The target is a SiaC family regulatory phosphoprotein domain-containing protein from Desulfobacterales, and the sequence used here may be just one domain of it.

Target sequence: MDNLNIQQTENSLAVSFNATSGVMRVEGVSYPEDPMVFFVSLKTWLRDYMAKIRGPLTLDLKLDYLNSSSTKCLLDFIETLEDYHNNGADVKINWYYDEDDDNIEEMGEDLAEDLSVPFNLIVC

The site is mostly helical and rich in acidic side chains. The binder is a 64-residue minibinder with two helices.

Starting binder sequence: HLTEKKKFKIVLKQELKNKMQDKIREKGGGLSDETIKELDKIVPEIVKALEPFIEALLDYLEKQ

A model of the two together, with the target as the first chain:
Amino acid sequence: MDNLNIQQTENSLAVSFNATSGVMRVEGVSYPEDPMVFFVSLKTWLRDYMAKIRGPLTLDLKLDYLNSSSTKCLLDFIETLEDYHNNGADVKINWYYDEDDDNIEEMGEDLAEDLSVPFNLIVC
Amino acid sequence: HLTEKKKFKIVLKQELKNKMQDKIREKGGGLSDETIKELDKIVPEIVKALEPFIEALLDYLEKQ
């Protein structure tokens, strides 16, 4: 299956999903006009990977800002990975945050409390 | 697992932080830049302190 690469814009995330390594990278800011449409591509790739490759997955998240609708989409995406891990797959999530960004740090802390998937908070 | 209640809580906390920080910038024109920065840093702590009330409200609404 193909890799997914989406170039960063002023208001939307950079995406780099690699089918060979199982590494999914998402970075930047998200306040697009329709975050559900943007996330369809990510969700489709993830479902294809889980159905066809069934391999290990790593999600690297380095988020600078998300609006509320983007946050909702991200949480749904993360829950899909949680389900994959709980069904026996090797999954981990790396949440990168700037030392001075208390909002992003706290969101990561909130997620870590509620997830069974290995979730690493990494200051950068 | 991120239940619908937990997802809503995370989104609500984010909205509260953003709204409070926006209001501080909008209304704080008479304050120094340093004071506004200190107020912005306090906002996440205030929202964290509100979390038990948010949880109690969500638990009450879910039982209805």

All the structures and binding outcomes described here come from computation, and none has been measured.

One side of the target's site runs from Y65 to N86 and includes S68, T71, K72, L75, D76 and E79. The other runs from D100 to L115, where the acids D102, E106, D110 and D114 lie near the nonpolar M107, L111 and L115. The binder starts with a short loop, in which H1 hydrogen-bonds to the target's E79, D83 and N86, and L2 rests against its L75, L111 and L115. The binder's first helix then runs along the site, pairing lysines with target acids, while its second helix comes close at P44 and E51. Each mutant is made from the best design so far, and every change is to the binder.

Change: K6→H + K17→R. Predicted effect on the binder's hold on the target: neither tighter nor looser. Both lysines, on the first helix, form salt bridges, K6 with the target's D114 and K17 with its E106. H6 and R17 stay in contact with those acids but no longer pair with them, and R17 still touches N103. Neither salt bridge seems essential, and the starting design is kept.

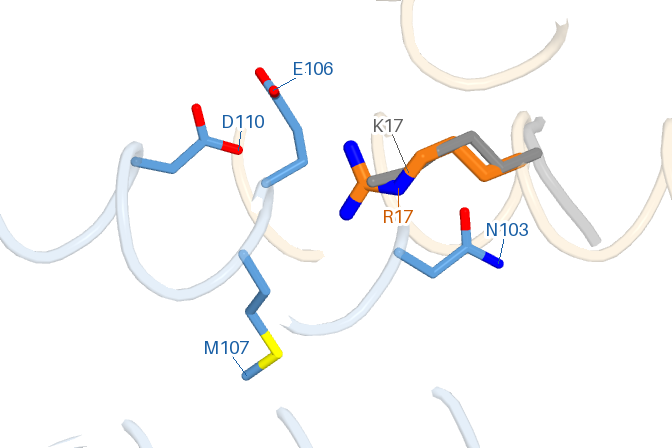
K17→R beside the target's N103, E106, M107 and D110, with the old side chain in gray, the new one in orange and target residues in blue. Each close-up shows one of several predicted models, with close polar atoms joined by dashes; the text follows the consensus of the predictions, so the two can differ.

If the binder undergoes L2→A + E15→R, its complex with the target is predicted to form less readily. Alanine is too short to reach the target's L75, L111 and L115, and the backbone hydrogen bond from position 2 to E79 goes too. On the first helix, R15 only grazes the target's S68, to which E15 was hydrogen-bonded. Vacating a nonpolar patch is a plausible cost, but either change could be responsible.

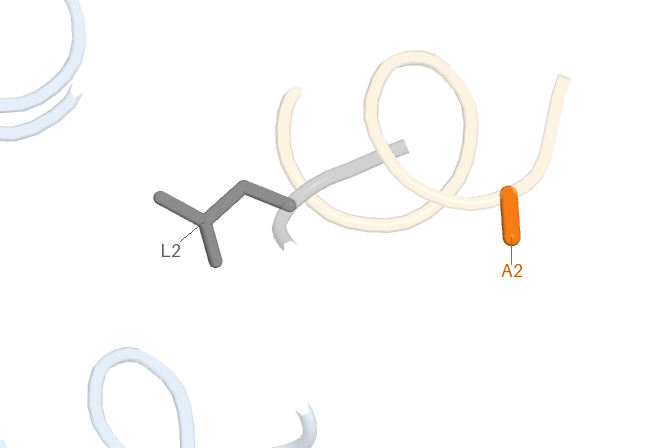
L2→A, with the old binder laid onto the new pose and no target residue close enough to draw.

Judged against the best design so far, the L2→I + E15→I mutant has a looser predicted hold. I2 keeps the backbone bond to the target's E79 and still meets L115, but misses L75 and L111. Isoleucine has the same atoms as leucine but branches nearer the backbone, so shape may matter here. I15 touches the target's S68 without being able to hydrogen-bond to it, which could also contribute.

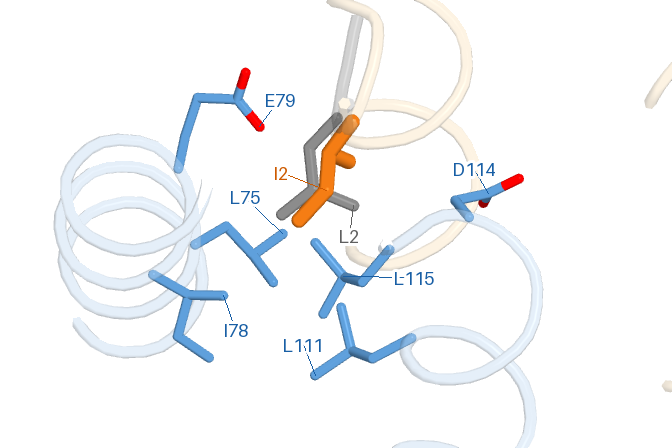
L2→I among the target's L75, I78, E79, L111, D114 and L115.

Change: Q14→M + L57→E. Predicted effect on the binder's hold: tighter. Q14, in the first helix, hydrogen-bonds to the target's T71 and the backbone of L66, and lies against M107. Methionine gives up those bonds and keeps only the M107 contact. A flexible nonpolar side chain may suit this spot, since a polar group must shed its water to enter an interface and its hydrogen bonds do not always repay the cost. Position 57, on the second helix, has no lasting contact with the target before or after, but an indirect effect cannot be excluded. Both changes are carried forward.

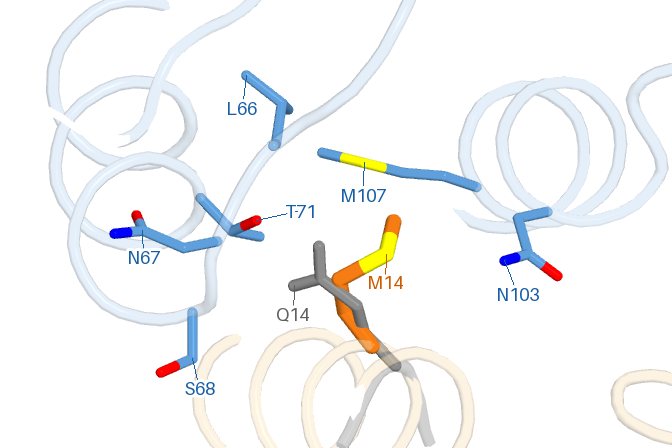
Q14→M near the target's L66, N67, S68, T71, N103 and M107.

With K41→H + P44→L, the complex is expected to form about as readily as before. Both positions are on the second helix. Position 41 only brushes the target's D102 as either residue, while L44 keeps proline's contact with D102 and also reaches N103. The added contact brings no net gain, so the pair is set aside.

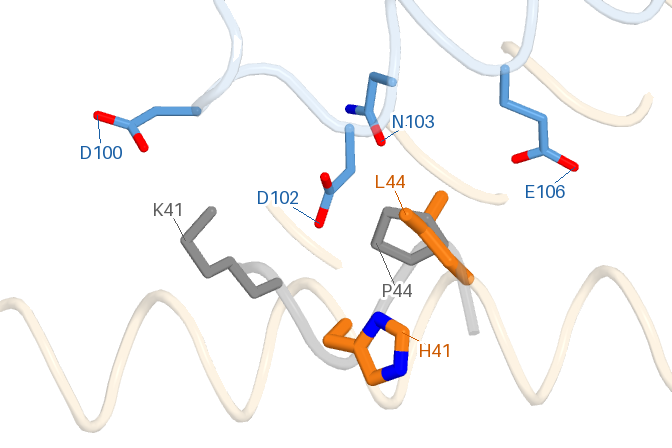
P44→L and K41→H near the target's D100, D102, N103 and E106.

Against the best design so far, the K13→R + Q21→M mutant is predicted to hold the target far more loosely. K13, on the first helix, bridges the target's E106 and D110, whereas R13 pairs with D110 alone. Further along, M21 loses glutamine's hydrogen bond to the target's N103 and finds no new partner. The binder's I10, M14 and N18 also lose contacts, suggesting that the helix sits less well as a whole, though we cannot say which change is the cause.

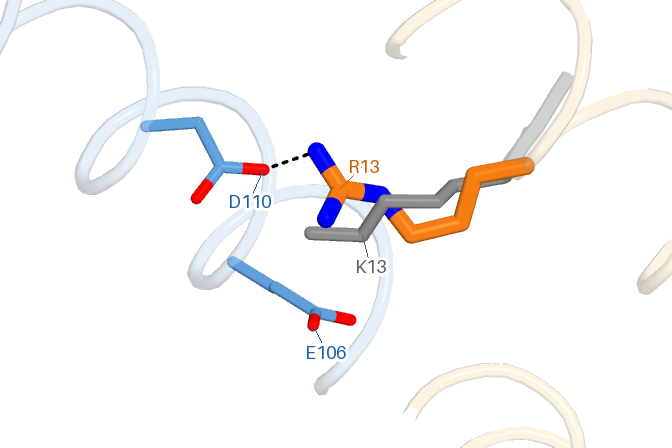
K13→R beside the target's E106 and D110.

Change: P44→V. Predicted effect on the binder's hold: tighter. Valine touches the target's D102 just as proline does, so the contacts do not explain the gain. Proline lacks the backbone NH that a helix uses for hydrogen bonding, and replacing it may steady the second helix. Leucine would do that too, yet brought no gain alongside K41→H, so valine's compact size may also count. V44 is carried forward.

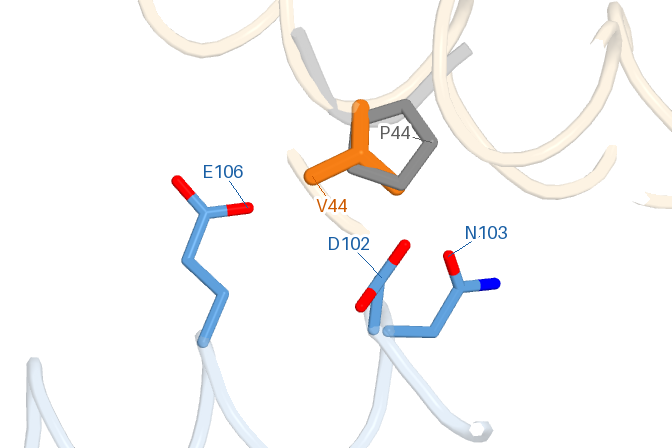
P44→V near the target's D102, N103 and E106.

If the binder undergoes E34→K, the complex is predicted to form about as readily. Extra positive charge might seem useful against an acidic site, but this second-helix position makes no lasting contact with the target as either residue. In the opening loop, H1 gives up its contact with the target's E79 and L2 moves against it, a rearrangement that evidently can happen at little cost. E34 stays.

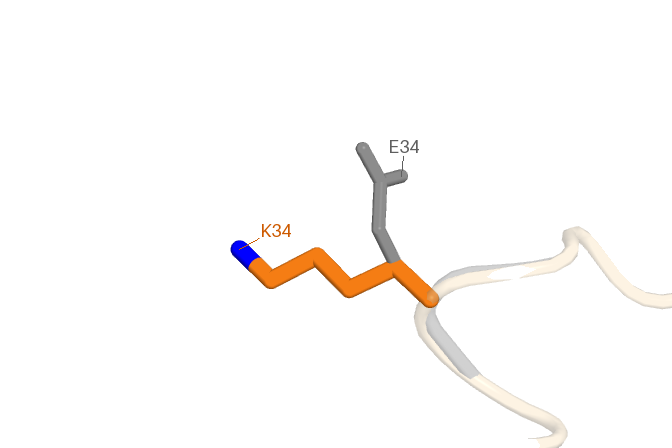
E34→K, with no target residue close enough to draw.

Compared with the best design so far, the M14→L + Q21→E mutant has a much looser modelled hold. The branched L14 leaves the target's M107 and leans toward L66 and T71. E21 loses the hydrogen bond to N103 and brings a negative charge toward an already acidic region. Either could hurt, and this is another large drop in which the bond from the binder's Q21 is missing.

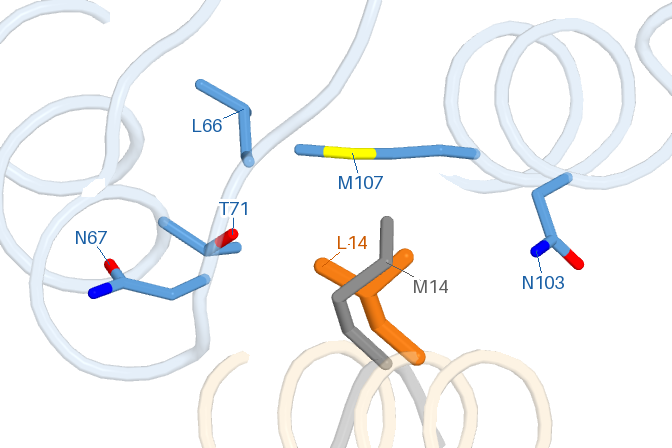
M14→L among the target's L66, N67, T71, N103 and M107.

Change: K6→N. Predicted effect on the binder's hold: neither tighter nor looser. Asparagine stays against the target's D114 but cannot form a salt bridge, while the binder's K7 picks one up with E79. As with histidine earlier, position 6 appears to manage without a full positive charge. K6 is retained.

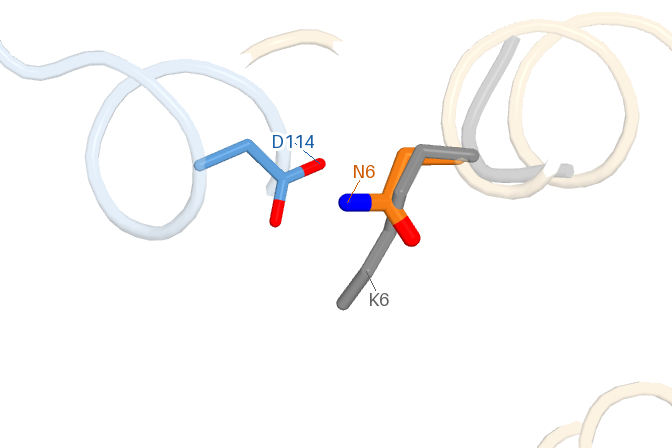
K6→N beside the target's D114.

With V11→I + K17→H, the complex is expected to form about as readily. V11 on the first helix sits against the target's S68, T71 and K72, and the larger I11 shifts to K72 and L75. H17 exchanges the salt bridge with E106 for a hydrogen bond to N103. These look like even trades, although opposing effects could be cancelling, and neither change is adopted.

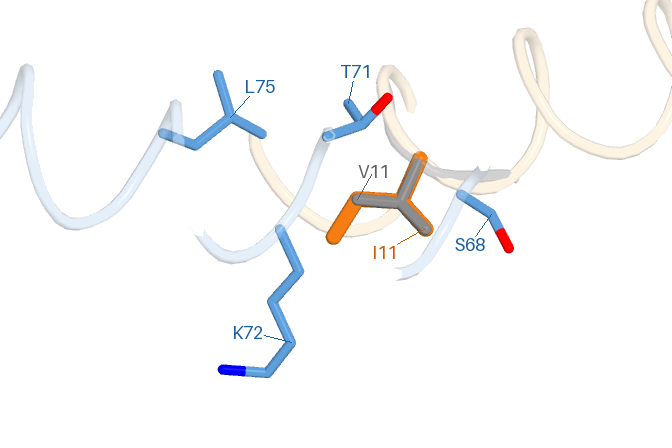
V11→I beside the target's S68, T71, K72 and L75.

Judged against the best design so far, the L2→T + V44→I mutant has a far looser predicted hold. Small, polar threonine makes no lasting contact where leucine met the target's L75, L111 and L115. I44 extends from D102 to N103 and E106, yet the pair still fares badly. The lost nonpolar contact is the likelier cause, though the changes are not separated here.

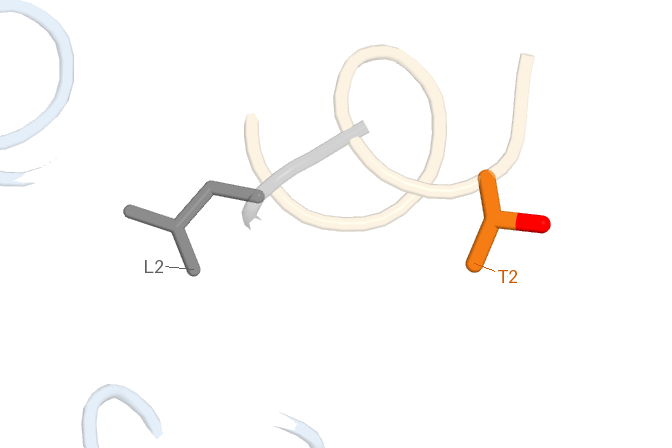
L2→T, with the old binder laid onto the new pose and no target residue near enough to show.

Change: V11→H + K13→R. Predicted effect on the binder's hold: much looser. H11 keeps the target's T71 and K72 but loses S68, and it puts a bulky polar ring where a small nonpolar group was. R13 touches E106 but again forms a salt bridge only with D110. Arginine's broad, flat tip may fit this spot less well than lysine's compact one, although H11 could share the blame.

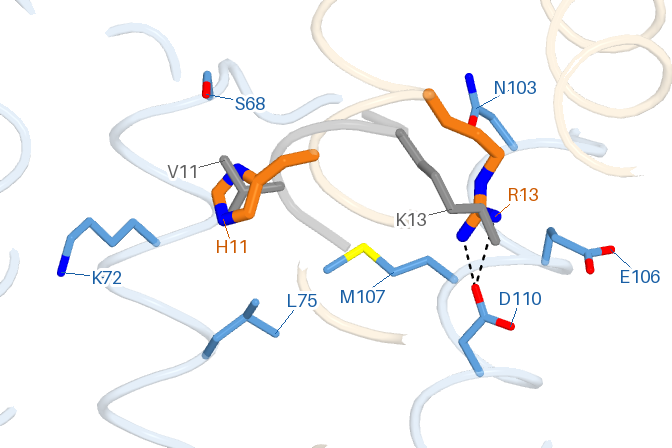
V11→H and K13→R with the target's S68, K72, L75, N103, E106, M107 and D110.

If the binder undergoes L2→T + K48→Y, the complex is predicted to form far less readily. T2 again loses all of leucine's contacts. On the second helix, K48 lies against the target's E106, which Y48 hardly reaches. The binder's K6 makes new contacts with L111 and E113, but these do not rescue the design. Threonine at position 2 has now fared badly with different partners, which strengthens the suspicion against it.

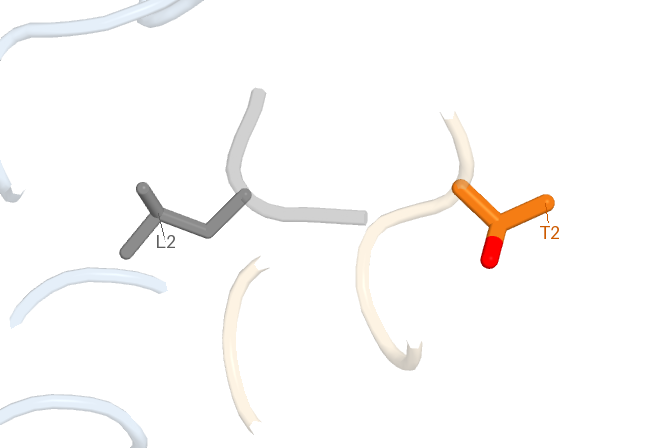
L2→T, shown by laying the old binder onto the new pose, with no target residue in drawing range.

Relative to the best design so far, the L2→M mutant has a looser predicted hold. This change comes alone, so it tests position 2 directly. Methionine reaches the target's L75, L111 and L115, but the backbone bond to E79 is lost, and the binder's H1 comes away from E79 and E82. Being nonpolar is apparently not enough, and leucine's shape may also set the loop's backbone in place.

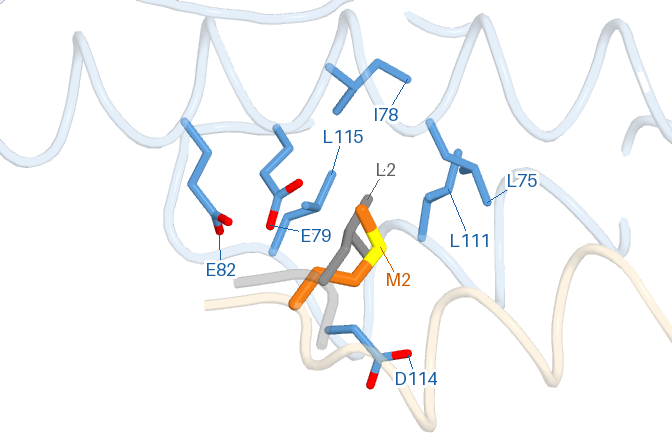
L2→M among the target's L75, I78, E79, E82, L111, D114 and L115.

Change: L12→M + L58→Y. Predicted effect on the binder's hold: tighter. Neither position, one on each helix, has lasting contact with the target before or after. The visible difference is at the binder's K6, which gains a salt bridge with the target's E113 and a hydrogen bond to the backbone of D110. The changes may adjust how the helices sit together, but the contacts do not reveal how, or which change matters. Both are carried forward.

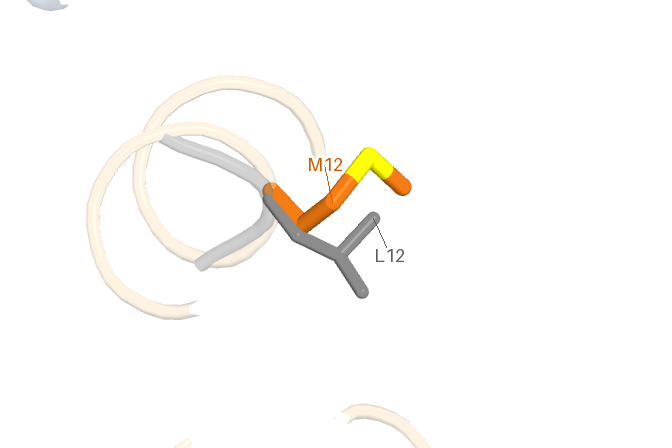
L12→M, with no target residue close enough to draw.

With H1→Y + L2→N, the complex is expected to form far less readily. H1 hydrogen-bonds to the target's E79, D83 and N86, and through its backbone to E82 and D114, whereas Y1 merely touches D114. The polar N2 makes no lasting contact with the leucine patch. The opening loop thus loses both its polar and its nonpolar attachments, and their separate costs cannot be told apart.

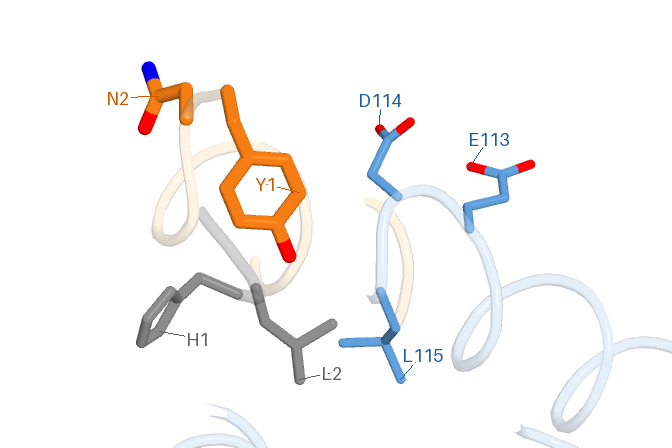
H1→Y and L2→N near the target's E113, D114 and L115, with the old binder laid onto the new pose.

Judged against the best design so far, the M14→E mutant has a looser computed hold. Glutamate still touches the target's M107 and adds T71, so lost contact at this position is not the explanation. More likely, a charge is costly to tuck against a methionine with no positive partner to offset it. This single change shows that the side chain at position 14 matters in its own right.

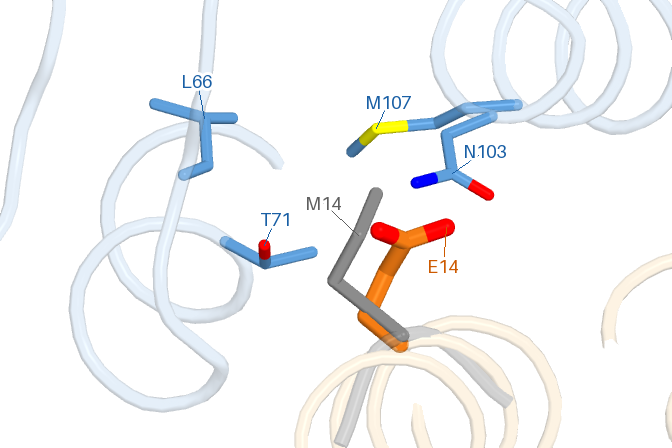
M14→E near the target's L66, T71, N103 and M107.

Change: K13→R + E51→M. Predicted effect on the binder's hold: much looser. M51, on the second helix, removes a negative charge from beside the target's E106 and D110, which would ordinarily help, and makes no contact of its own. R13 here keeps salt bridges with both acids, so a missing bridge cannot explain every drop seen with arginine. The contacts leave the cause unclear. Still, each mutant carrying K13→R has fallen sharply, which points to a preference for lysine, although the change is never tested alone.

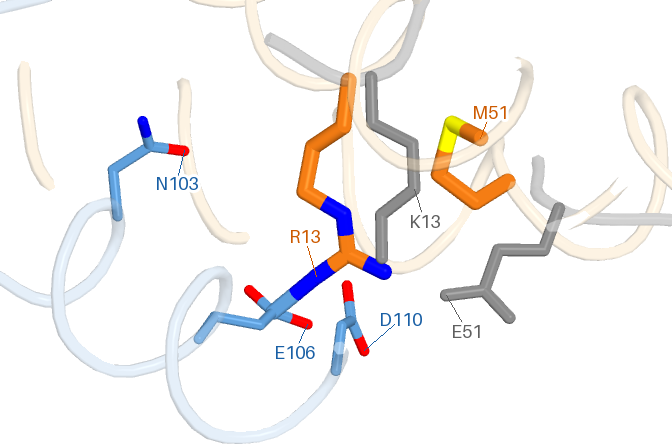
K13→R and E51→M near the target's N103, E106 and D110.

The best design overall carries L12→M + Q14→M + P44→V + L57→E + L58→Y. It is predicted to bind far better than the starting design, and its modelled interface is a confident one.

Final binder sequence: HLTEKKKFKIVMKMELKNKMQDKIREKGGGLSDETIKELDKIVVEIVKALEPFIEAEYDYLEKQ

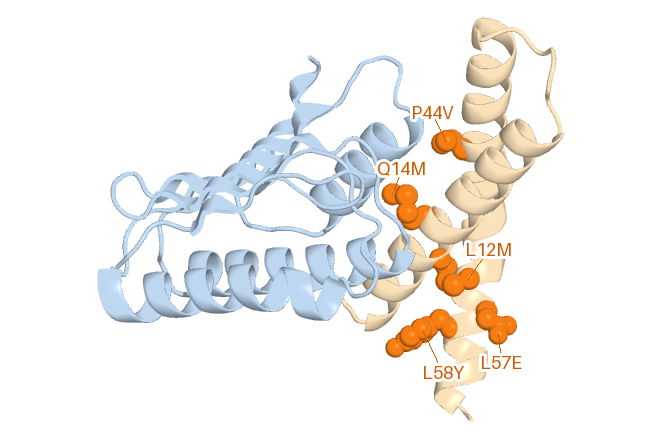
The whole final complex, with the target in pale blue, the binder in pale orange and the side chains that differ from the start as orange spheres.

For this target, the predictions favor a binder anchored by leucine at position 2, against the target's L75, L111 and L115, with H1 beside it hydrogen-bonding to E79, D83 and N86. Along the first helix they favor a small nonpolar side chain at 11, lysine at 13 between the target's E106 and D110, and methionine at 14 against M107. Glutamine at 21, bonded to the target's N103, also looks worth keeping, though that evidence comes from paired changes. On the second helix, valine is preferred to proline at 44, next to the target's D102. Positions 6, 17 and 34 appear tolerant, and residues off the interface deserve attention, since M12 and Y58 help as a pair without touching the target.

The predictions argue against replacing L2, especially with a small polar residue, and against glutamate at 14, arginine at 13 and giving up Q21. Acidic as the site is, the computed gains come from side chains that add no positive charge, so fit appears to be a better guide here than charge alone.